Supplementary Note: Sequential substitutions in a 70-residue minibinder against a sulfotransferase domain-containing protein

The target, a sulfotransferase domain-containing protein from Burkholderia glumae, poses a mostly nonpolar problem. Its site combines greasy helix faces, several aromatic rings and a strand with backbone groups free to pair. A binder must cover the nonpolar surface without burying unpaired charge, and must still satisfy the polar groups at its edges. All structures and outcomes below are computed predictions about the interface, not laboratory measurements.

Target sequence: MRDVRGALASLKQVDWAPIGIEEYFPRLWNYTNLHLFKTMQARENYLLVRYEDLVGNPRHVLSLATRFLGLAFEEQMLENAHRAPALRHDQSHLNLSRPFLSERATSWRQELTPDFQAHCESTAHEALQAFGYL

Starting binder sequence: QDFSADFLSAAKEKNAFLNFPNGIYTYEFGDGNFDFSDERFDEFYEKMRSKGYSDEEIKKLLVKAVARFQ

Modelled complex:
Amino acid sequence: MRDVRGALASLKQVDWAPIGIEEYFPRLWNYTNLHLFKTMQARENYLLVRYEDLVGNPRHVLSLATRFLGLAFEEQMLENAHRAPALRHDQSHLNLSRPFLSERATSWRQELTPDFQAHCESTAHEALQAFGYL
Amino acid sequence: QDFSADFLSAAKEKNAFLNFPNGIYTYEFGDGNFDFSDERFDEFYEKMRSKGYSDEEIKKLLVKAVARFQ
């Protein structure tokens, strides 16, 4: 999962996204994340990982994910996380050598118009609050 | 080594759902996990139909947006 404001900024850059999808994406993101949480919260077989936590503390997050899957943690997993093009090339939003920091998670503030930021915050408010983005 | 394949295989074995930033690792991920026929998407379907998209193409766009950008 990723903050809807950062996710929307990325969605606007892909060539397969139809014009106007940006108006509906915050509603989609809010529905899907709340639906997964509501349907899966009673299950021991569901784990949610936030993008902001993974890039800020990759060893801790990958240790949790491997334990959840019943896999042994391997140091080479940290190398793959840092070598992933999106994770390594996303330095404009996050510093990959630093812990997750709130000031580094706010680059969507420059990439989205104030109207789109407000639209995300209104339409996706419930999920943003529930998953610790507000 | 491809840890993504190991994660997917382990999730399949455990009947687990891992929501991960670069993809969702589950043995049953697809449109069956969400109800995209819900009325909250009617306006989007109508807009996309007017651009010549089929309902199946629209559903695939919604699934792809969830899988890619969730």

The starting binder has three helices and a short strand. F3, F7 and A10 on its first helix face target residues including M77, L69 and L71. Its strand, residues 17 to 20, pairs with target residues 45 to 49. Its second and third helices cover target Y24, F25, L28 and W16. In each round, substitutions are made on the parent, the best design so far, and are carried forward only if predicted to improve it.

Round 1. The substitution is K14->V, on the first helix, where K14 rests against target L69. The predicted call is a large loss of binding. No reliable placement emerges for V14, and the parent stands. The contacts do not explain the size of the effect, since valine is itself nonpolar and the lysine has only this one neighbor.

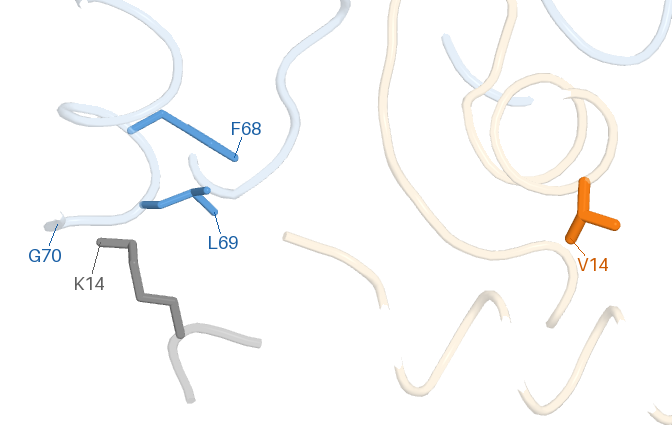
Close-up of K14->V laid onto the parent's pose, with the old side chain in gray, the new one in orange and target residues F68, L69 and G70 in blue. Dashes in these pictures mark polar contacts in a single prediction; the text counts only contacts that most of the models share.

Round 2. Four substitutions are combined: A16->D, F17->G, R40->Q and Q70->L. A16 touches target F68; F17 fills a space between target L36, M40 and Y46, and its backbone pairs with N45 and L47. R40 packs on target Y31 and bonds through its backbone to R27, while Q70 hydrogen-bonds to target N33. Carrying all four, the binder is predicted to bind far worse than the parent, which is retained. The interface is not confidently modelled. Glycine's lack of a side chain at 17 is a plausible cost, but the four effects cannot be separated.

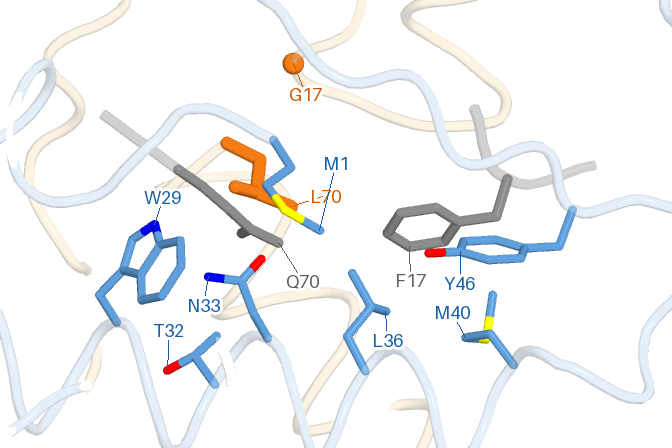
Close-up of Q70->L and F17->G with target residues M1, W29, T32, N33, L36, M40 and Y46.

Round 3. F34->M and F69->K are made together. F34, in a loop, packs on target Y31, T32, H35 and L36; F69, near the end of the third helix, sits among target S10, L11, V14, W16 and F25. Predicted affinity for the target, with the parent as reference, decreases sharply, so neither is kept. The new side chains have no dependable position. Lysine probably brings an unwelcome charge into the nonpolar surroundings of F69, though the share due to M34 is unknown.

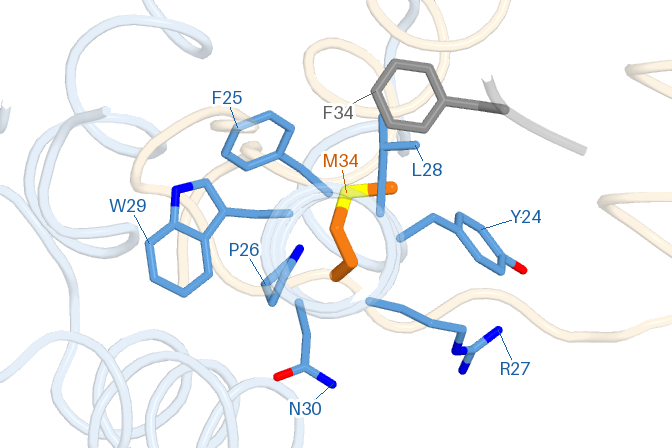
Close-up of F34->M laid onto the parent's pose, with target residues Y24, F25, P26, R27, L28, W29 and N30.

Round 4. The set is L18->Y, P21->I, K47->Y and Q70->K. L18 touches target L47 and F68, P21 packs on V49, Y51 and L54, K47 forms a salt bridge with E23, and Q70 hydrogen-bonds to N33. The predicted call is again a large reduction in binding, and the parent remains. The model does not settle on an interface. Tyrosine cannot replace lysine's charge opposite target E23, which may contribute, but no single substitution can be blamed.

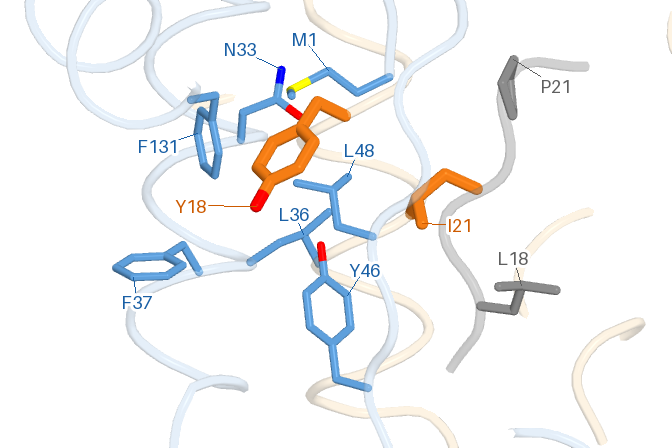
Close-up of L18->Y and P21->I laid onto the parent's pose, with target residues M1, N33, L36, F37, Y46, L48 and F131.

Round 5. P21->K and A65->L are paired. P21 covers target V49, Y51 and L54; A65, on the third helix, touches target F25. With K21 and L65, the binder is predicted to bind much worse than the parent, and both are dropped. Neither new contact can be assigned with confidence. A lysine charge beside V49 and L54 is a likely penalty, while the bulkier L65 may also matter.

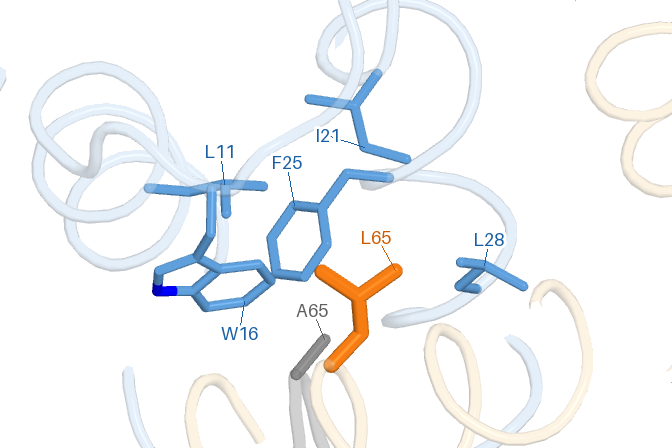
Close-up of A65->L with target residues L11, W16, I21, F25 and L28.

Round 6. F3->L and D35->G are tested together. F3 packs on target Q76, M77 and N80 near the start of the first helix; D35, in a loop, bonds through its backbone to target Y31. Relative to the parent, predicted affinity decreases, and the parent is kept. L3 still meets M77 and N80, and G35 keeps its backbone bond. Nearby, however, N33 loses its backbone bond to target H35, and F34 loses Y31 and H35. Glycine's extra flexibility may loosen this loop, but the pair leaves that unproven.

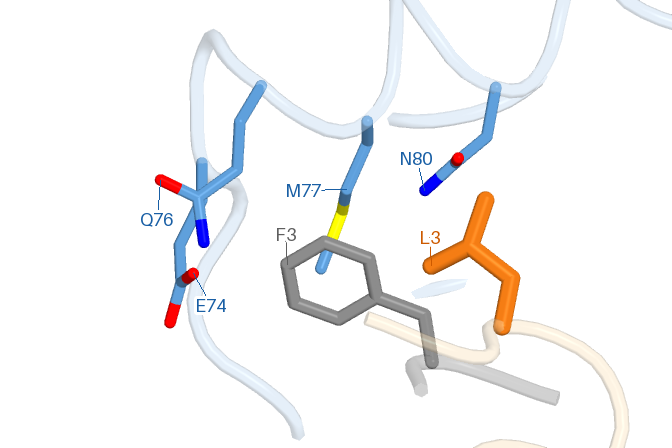
Close-up of F3->L with target residues E74, Q76, M77 and N80.

Round 7. L18->F, F41->A, K47->E and F69->M are introduced at once. L18 meets target L47 and F68, F41 packs on L28 and Y31, K47 pairs with E23, and F69 lies against S10, L11, V14, W16 and F25. The predicted call is a severe loss of binding; the parent is unchanged. No trustworthy interface is obtained. E47 would place like charges near each other at target E23, one possible cause among four.

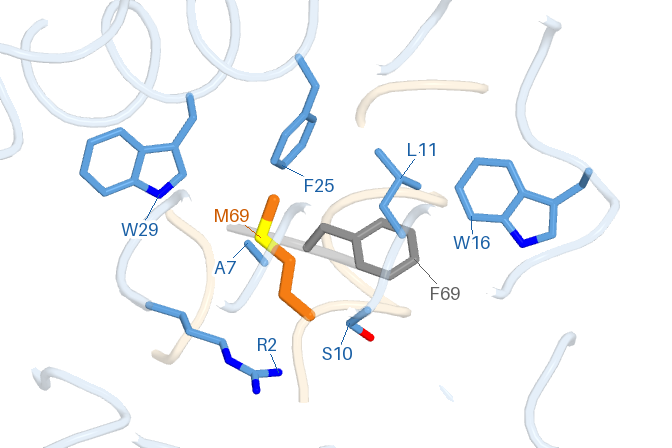
Close-up of F69->M with target residues R2, A7, S10, L11, W16, F25 and W29.

Round 8. F3->N is made alone, at the position that packs on target Q76, M77 and N80. Carrying N3, the binder is predicted to bind about as well as the parent, so the substitution is not carried forward. Only slight contact with M77 and N80 remains. The phenyl ring at this edge therefore appears dispensable, which hints that D35->G mattered in round 6.

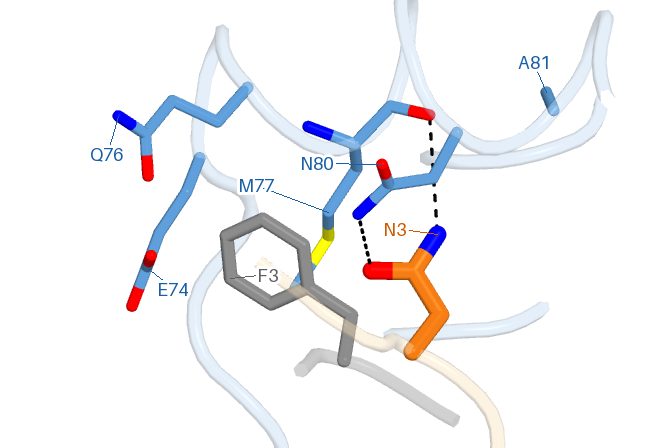
Close-up of F3->N with target residues E74, Q76, M77, N80 and A81.

Round 9. A16->L, F36->Y, E43->M and F44->L form the next set. A16 touches target F68 and F36 touches L28. On the second helix, E43 hydrogen-bonds to Y24, and F44 packs on I21 and Y24. Predicted affinity, measured against the parent, falls steeply, and none of the four is retained. Their contacts cannot be placed reliably. Methionine cannot reproduce glutamate's polar interaction with target Y24, a possible but unisolated cost.

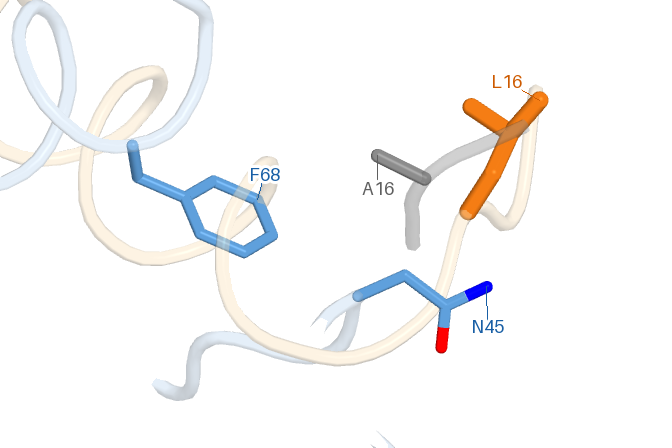
Close-up of A16->L laid onto the parent's pose, with target residues N45 and F68.

Round 10. F17->N and F69->L are combined. F17 packs on target L36, M40 and Y46 while its backbone pairs with N45 and L47; F69 sits among S10, L11, V14, W16 and F25. The predicted call is a large drop in binding, and the parent stands. No confident arrangement results. Polar asparagine is probably a poor match for the largely nonpolar surroundings of position 17, but L69 could also contribute.

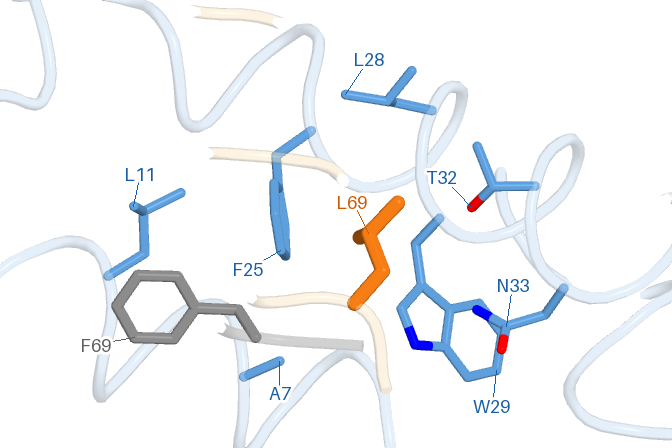
Close-up of F69->L with target residues A7, L11, F25, L28, W29, T32 and N33.

Round 11. F34->L is made alone, replacing the loop phenylalanine that packs on target Y31, T32, H35 and L36. With L34, the binder is predicted to bind better than the parent, and it becomes the new parent. L34 keeps Y31, T32 and H35 but gives up L36. Elsewhere, K14 rather than N15 now bonds through its backbone to target N45, A16 gains N45 and F17 gains R43, while L18 loses F68 and N19 loses its bond to Y46. Leucine evidently preserves enough nonpolar contact; the mixed changes do not fully explain the gain.

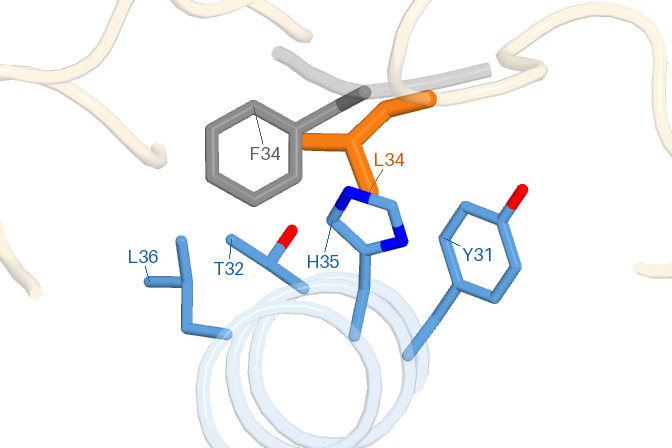
Close-up of F34->L with target residues Y31, T32, H35 and L36.

Round 12. On the L34 parent, F7->M and L61->E are paired. F7 packs on target L62, A65, T66, L69 and L71, and L61, on the third helix, packs on P18. Predicted affinity decreases relative to this parent, which is kept. M7 retains only L69, whereas E61 still touches P18. E43 gains a hydrogen bond to target Y24, but F3 loses N80 and K51 loses its bond to the backbone of I19. The reduced nonpolar coverage at position 7 is the likeliest cost, though E61 is not excluded.

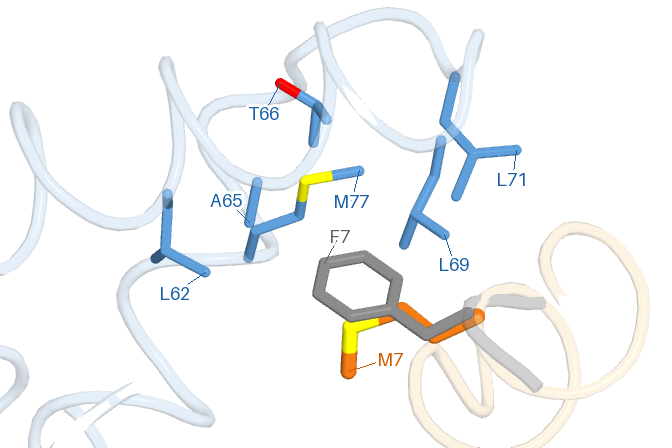
Close-up of F7->M with target residues L62, A65, T66, L69, L71 and M77.

Round 13. F17->D is a single substitution. In the current parent, F17 packs on target L36, T39, R43 and Y46, with backbone pairing to N45 and L47. The predicted call is that it greatly weakens binding, and F17 is restored. No dependable pose is found. A negative charge is likely costly beside L36 and Y46, and target R43 does not appear to compensate.

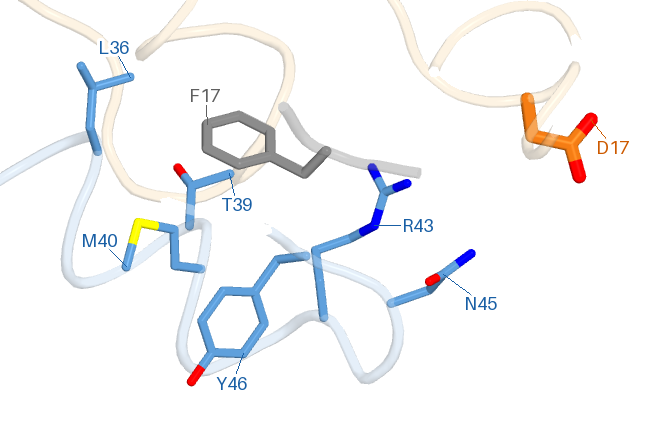
Close-up of F17->D laid onto the parent's pose, with target residues L36, T39, M40, R43, N45 and Y46.

Round 14. N22->V, also alone, changes a loop residue that only grazes target Y51. Carrying V22, the binder is predicted to bind far worse than the parent, so N22 stays. The variant has no confident placement, and such a small original contact does not explain so large an effect.

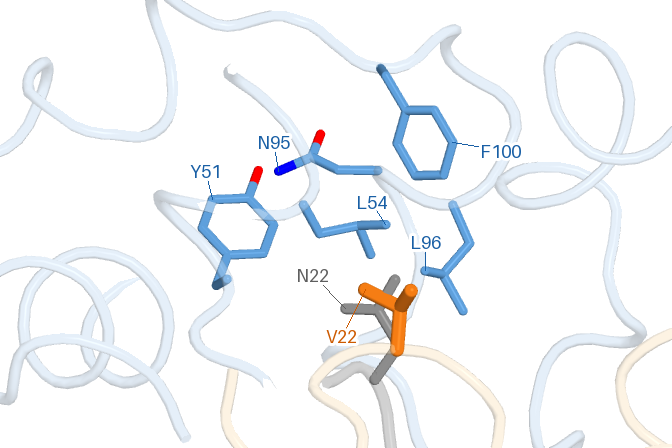
Close-up of N22->V with target residues Y51, L54, N95, L96 and F100.

Round 15. F20->L and F36->H are made together. F20, in the strand, packs on target V49, L54 and L62; F36 packs on L28. Against the parent, predicted affinity declines severely, and both are rejected. Neither side chain can be positioned reliably. Histidine is more polar than phenylalanine and may suit target L28 less well, but the smaller L20 is an equally open explanation.

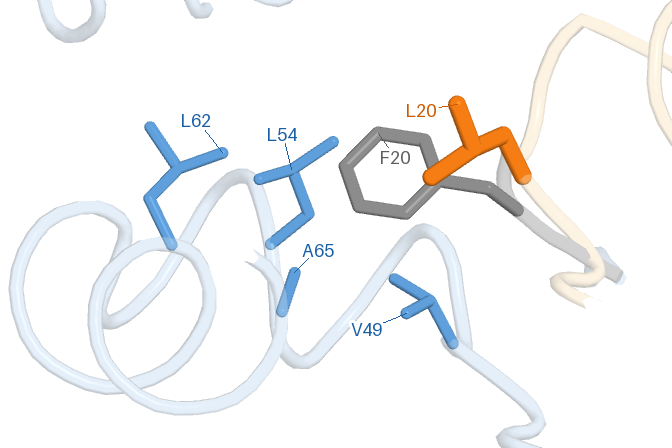
Close-up of F20->L with target residues V49, L54, L62 and A65.

Round 16. The substitutions are T26->N, E43->D, K64->M and Q70->N. T26 has no steady target contact, E43 packs on target Y24, K64 packs on W16, and Q70 lightly touches M1, R2, W29, N33 and L36. The predicted call is improved binding, and all four enter the new parent. D43 keeps Y24 and adds a salt bridge to target R27. N70 pairs with R2 through its backbone and hydrogen-bonds to N33. M64 stays on W16, and N26 still has no steady contact. The added polar pairing plausibly helps, but its share is unresolved.

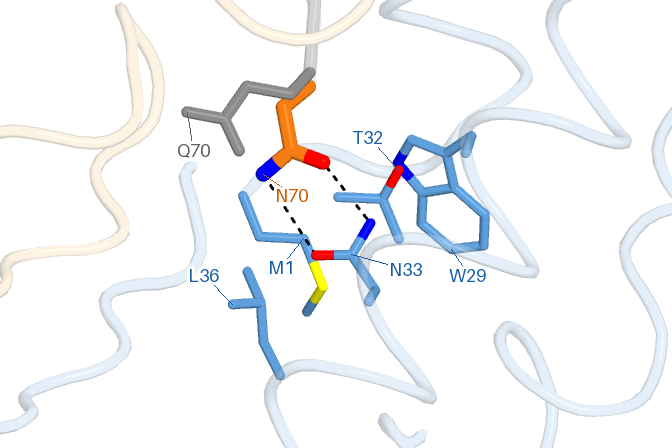
Close-up of Q70->N with target residues M1, W29, T32, N33 and L36.

Round 17. A10->F, F17->G, N19->D and D43->A are applied to this parent. A10 touches target L71. F17 packs on M40 and N45, with backbone pairing to N45 and L47. N19 bonds to the backbone of M1 and to N33 and Y46, packs on Y46 and L48, and pairs through its own backbone with L47 and V49. D43 packs on Y24 and bridges to R27. With all four, the binder is predicted to bind far worse than the parent, which is retained. No secure interface is modelled. Alanine at 43 cannot form the salt bridge to R27, one of several possible losses.

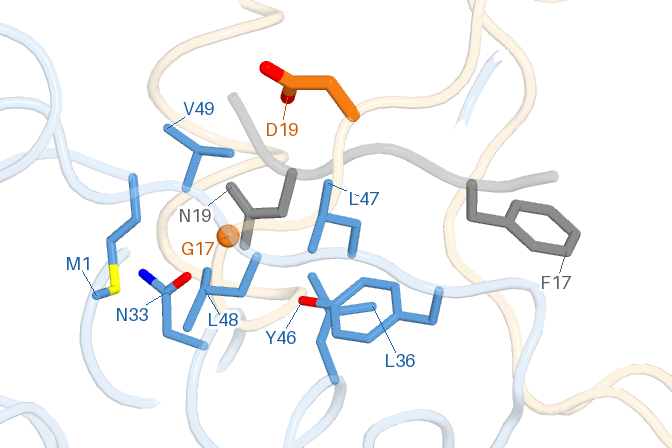
Close-up of N19->D and F17->G laid onto the parent's pose, with target residues M1, N33, L36, Y46, L47, L48 and V49.

Round 18. F17->I and M64->E are combined. F17 packs on target M40 and N45 and pairs through its backbone with N45 and L47; M64 packs on W16. Predicted affinity increases with the parent as reference, and both substitutions are carried forward. I17 packs on M40 and Y46 and keeps the backbone pairing, E64 remains against W16, and A10 regains L69. Isoleucine probably suits this site by staying nonpolar, although the effect of E64 is not separated.

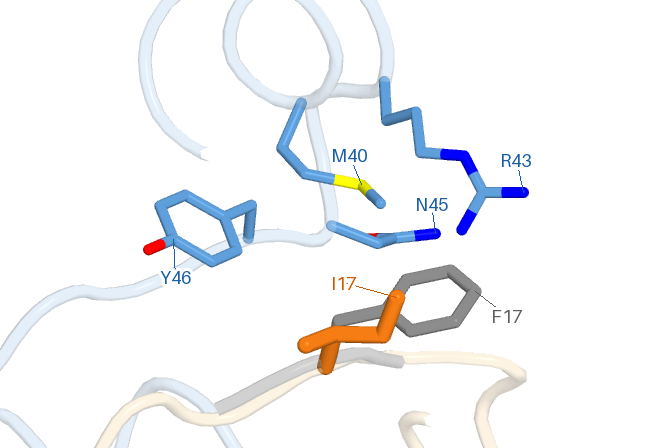
Close-up of F17->I with target residues M40, R43, N45 and Y46.

The round 18 design is the best overall, and is predicted to bind far better than the starting binder. It differs from the start at six positions: I17, N26, L34, D43, E64 and N70.

Final binder sequence: QDFSADFLSAAKEKNAILNFPNGIYNYEFGDGNLDFSDERFDDFYEKMRSKGYSDEEIKKLLVEAVARFN

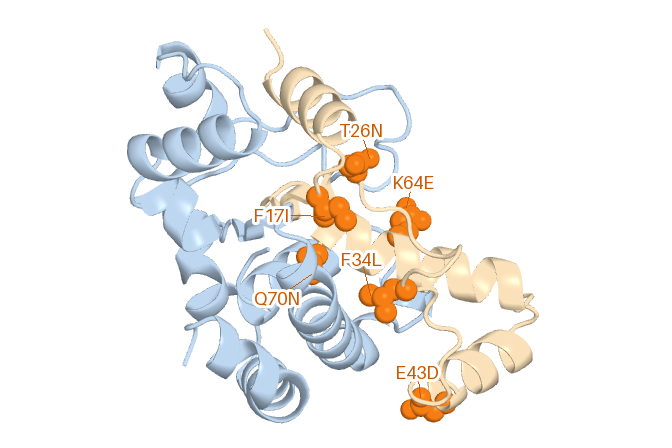
The whole final complex, with the target in pale blue, the binder in pale orange and the side chains that differ from the start as orange spheres.

What this target wants from a binder, as far as the predictions show, is nonpolar coverage anchored by a paired strand. Position 17 favors a nonpolar side chain against target M40 and Y46: isoleucine appears in an improved pair, aspartate fails alone, and glycine and asparagine appear only in failing sets. Around it, residues 17 to 20 supply backbone pairing. Position 34 favors leucine against Y31, T32 and H35.

On the helices, the predictions favor keeping phenylalanine at 7, toward L69 and L71, and at 69, among L11, W16 and F25. Both lessons are provisional, because every replacement there came with others. Position 3 is more forgiving, since asparagine alone changes little. Position 64 accepts lysine, methionine or glutamate beside W16.

At the polar edge, aspartate at 43 can pair with target R27, and asparagine at 70 can bond to N33; both arrived in a combined improvement. K14 and N22 are best left alone, even though their contacts do not show why. The clearest thing to avoid is a negative charge at position 17. Lysine at 21 or 69 also looks unwise, though neither was tested alone.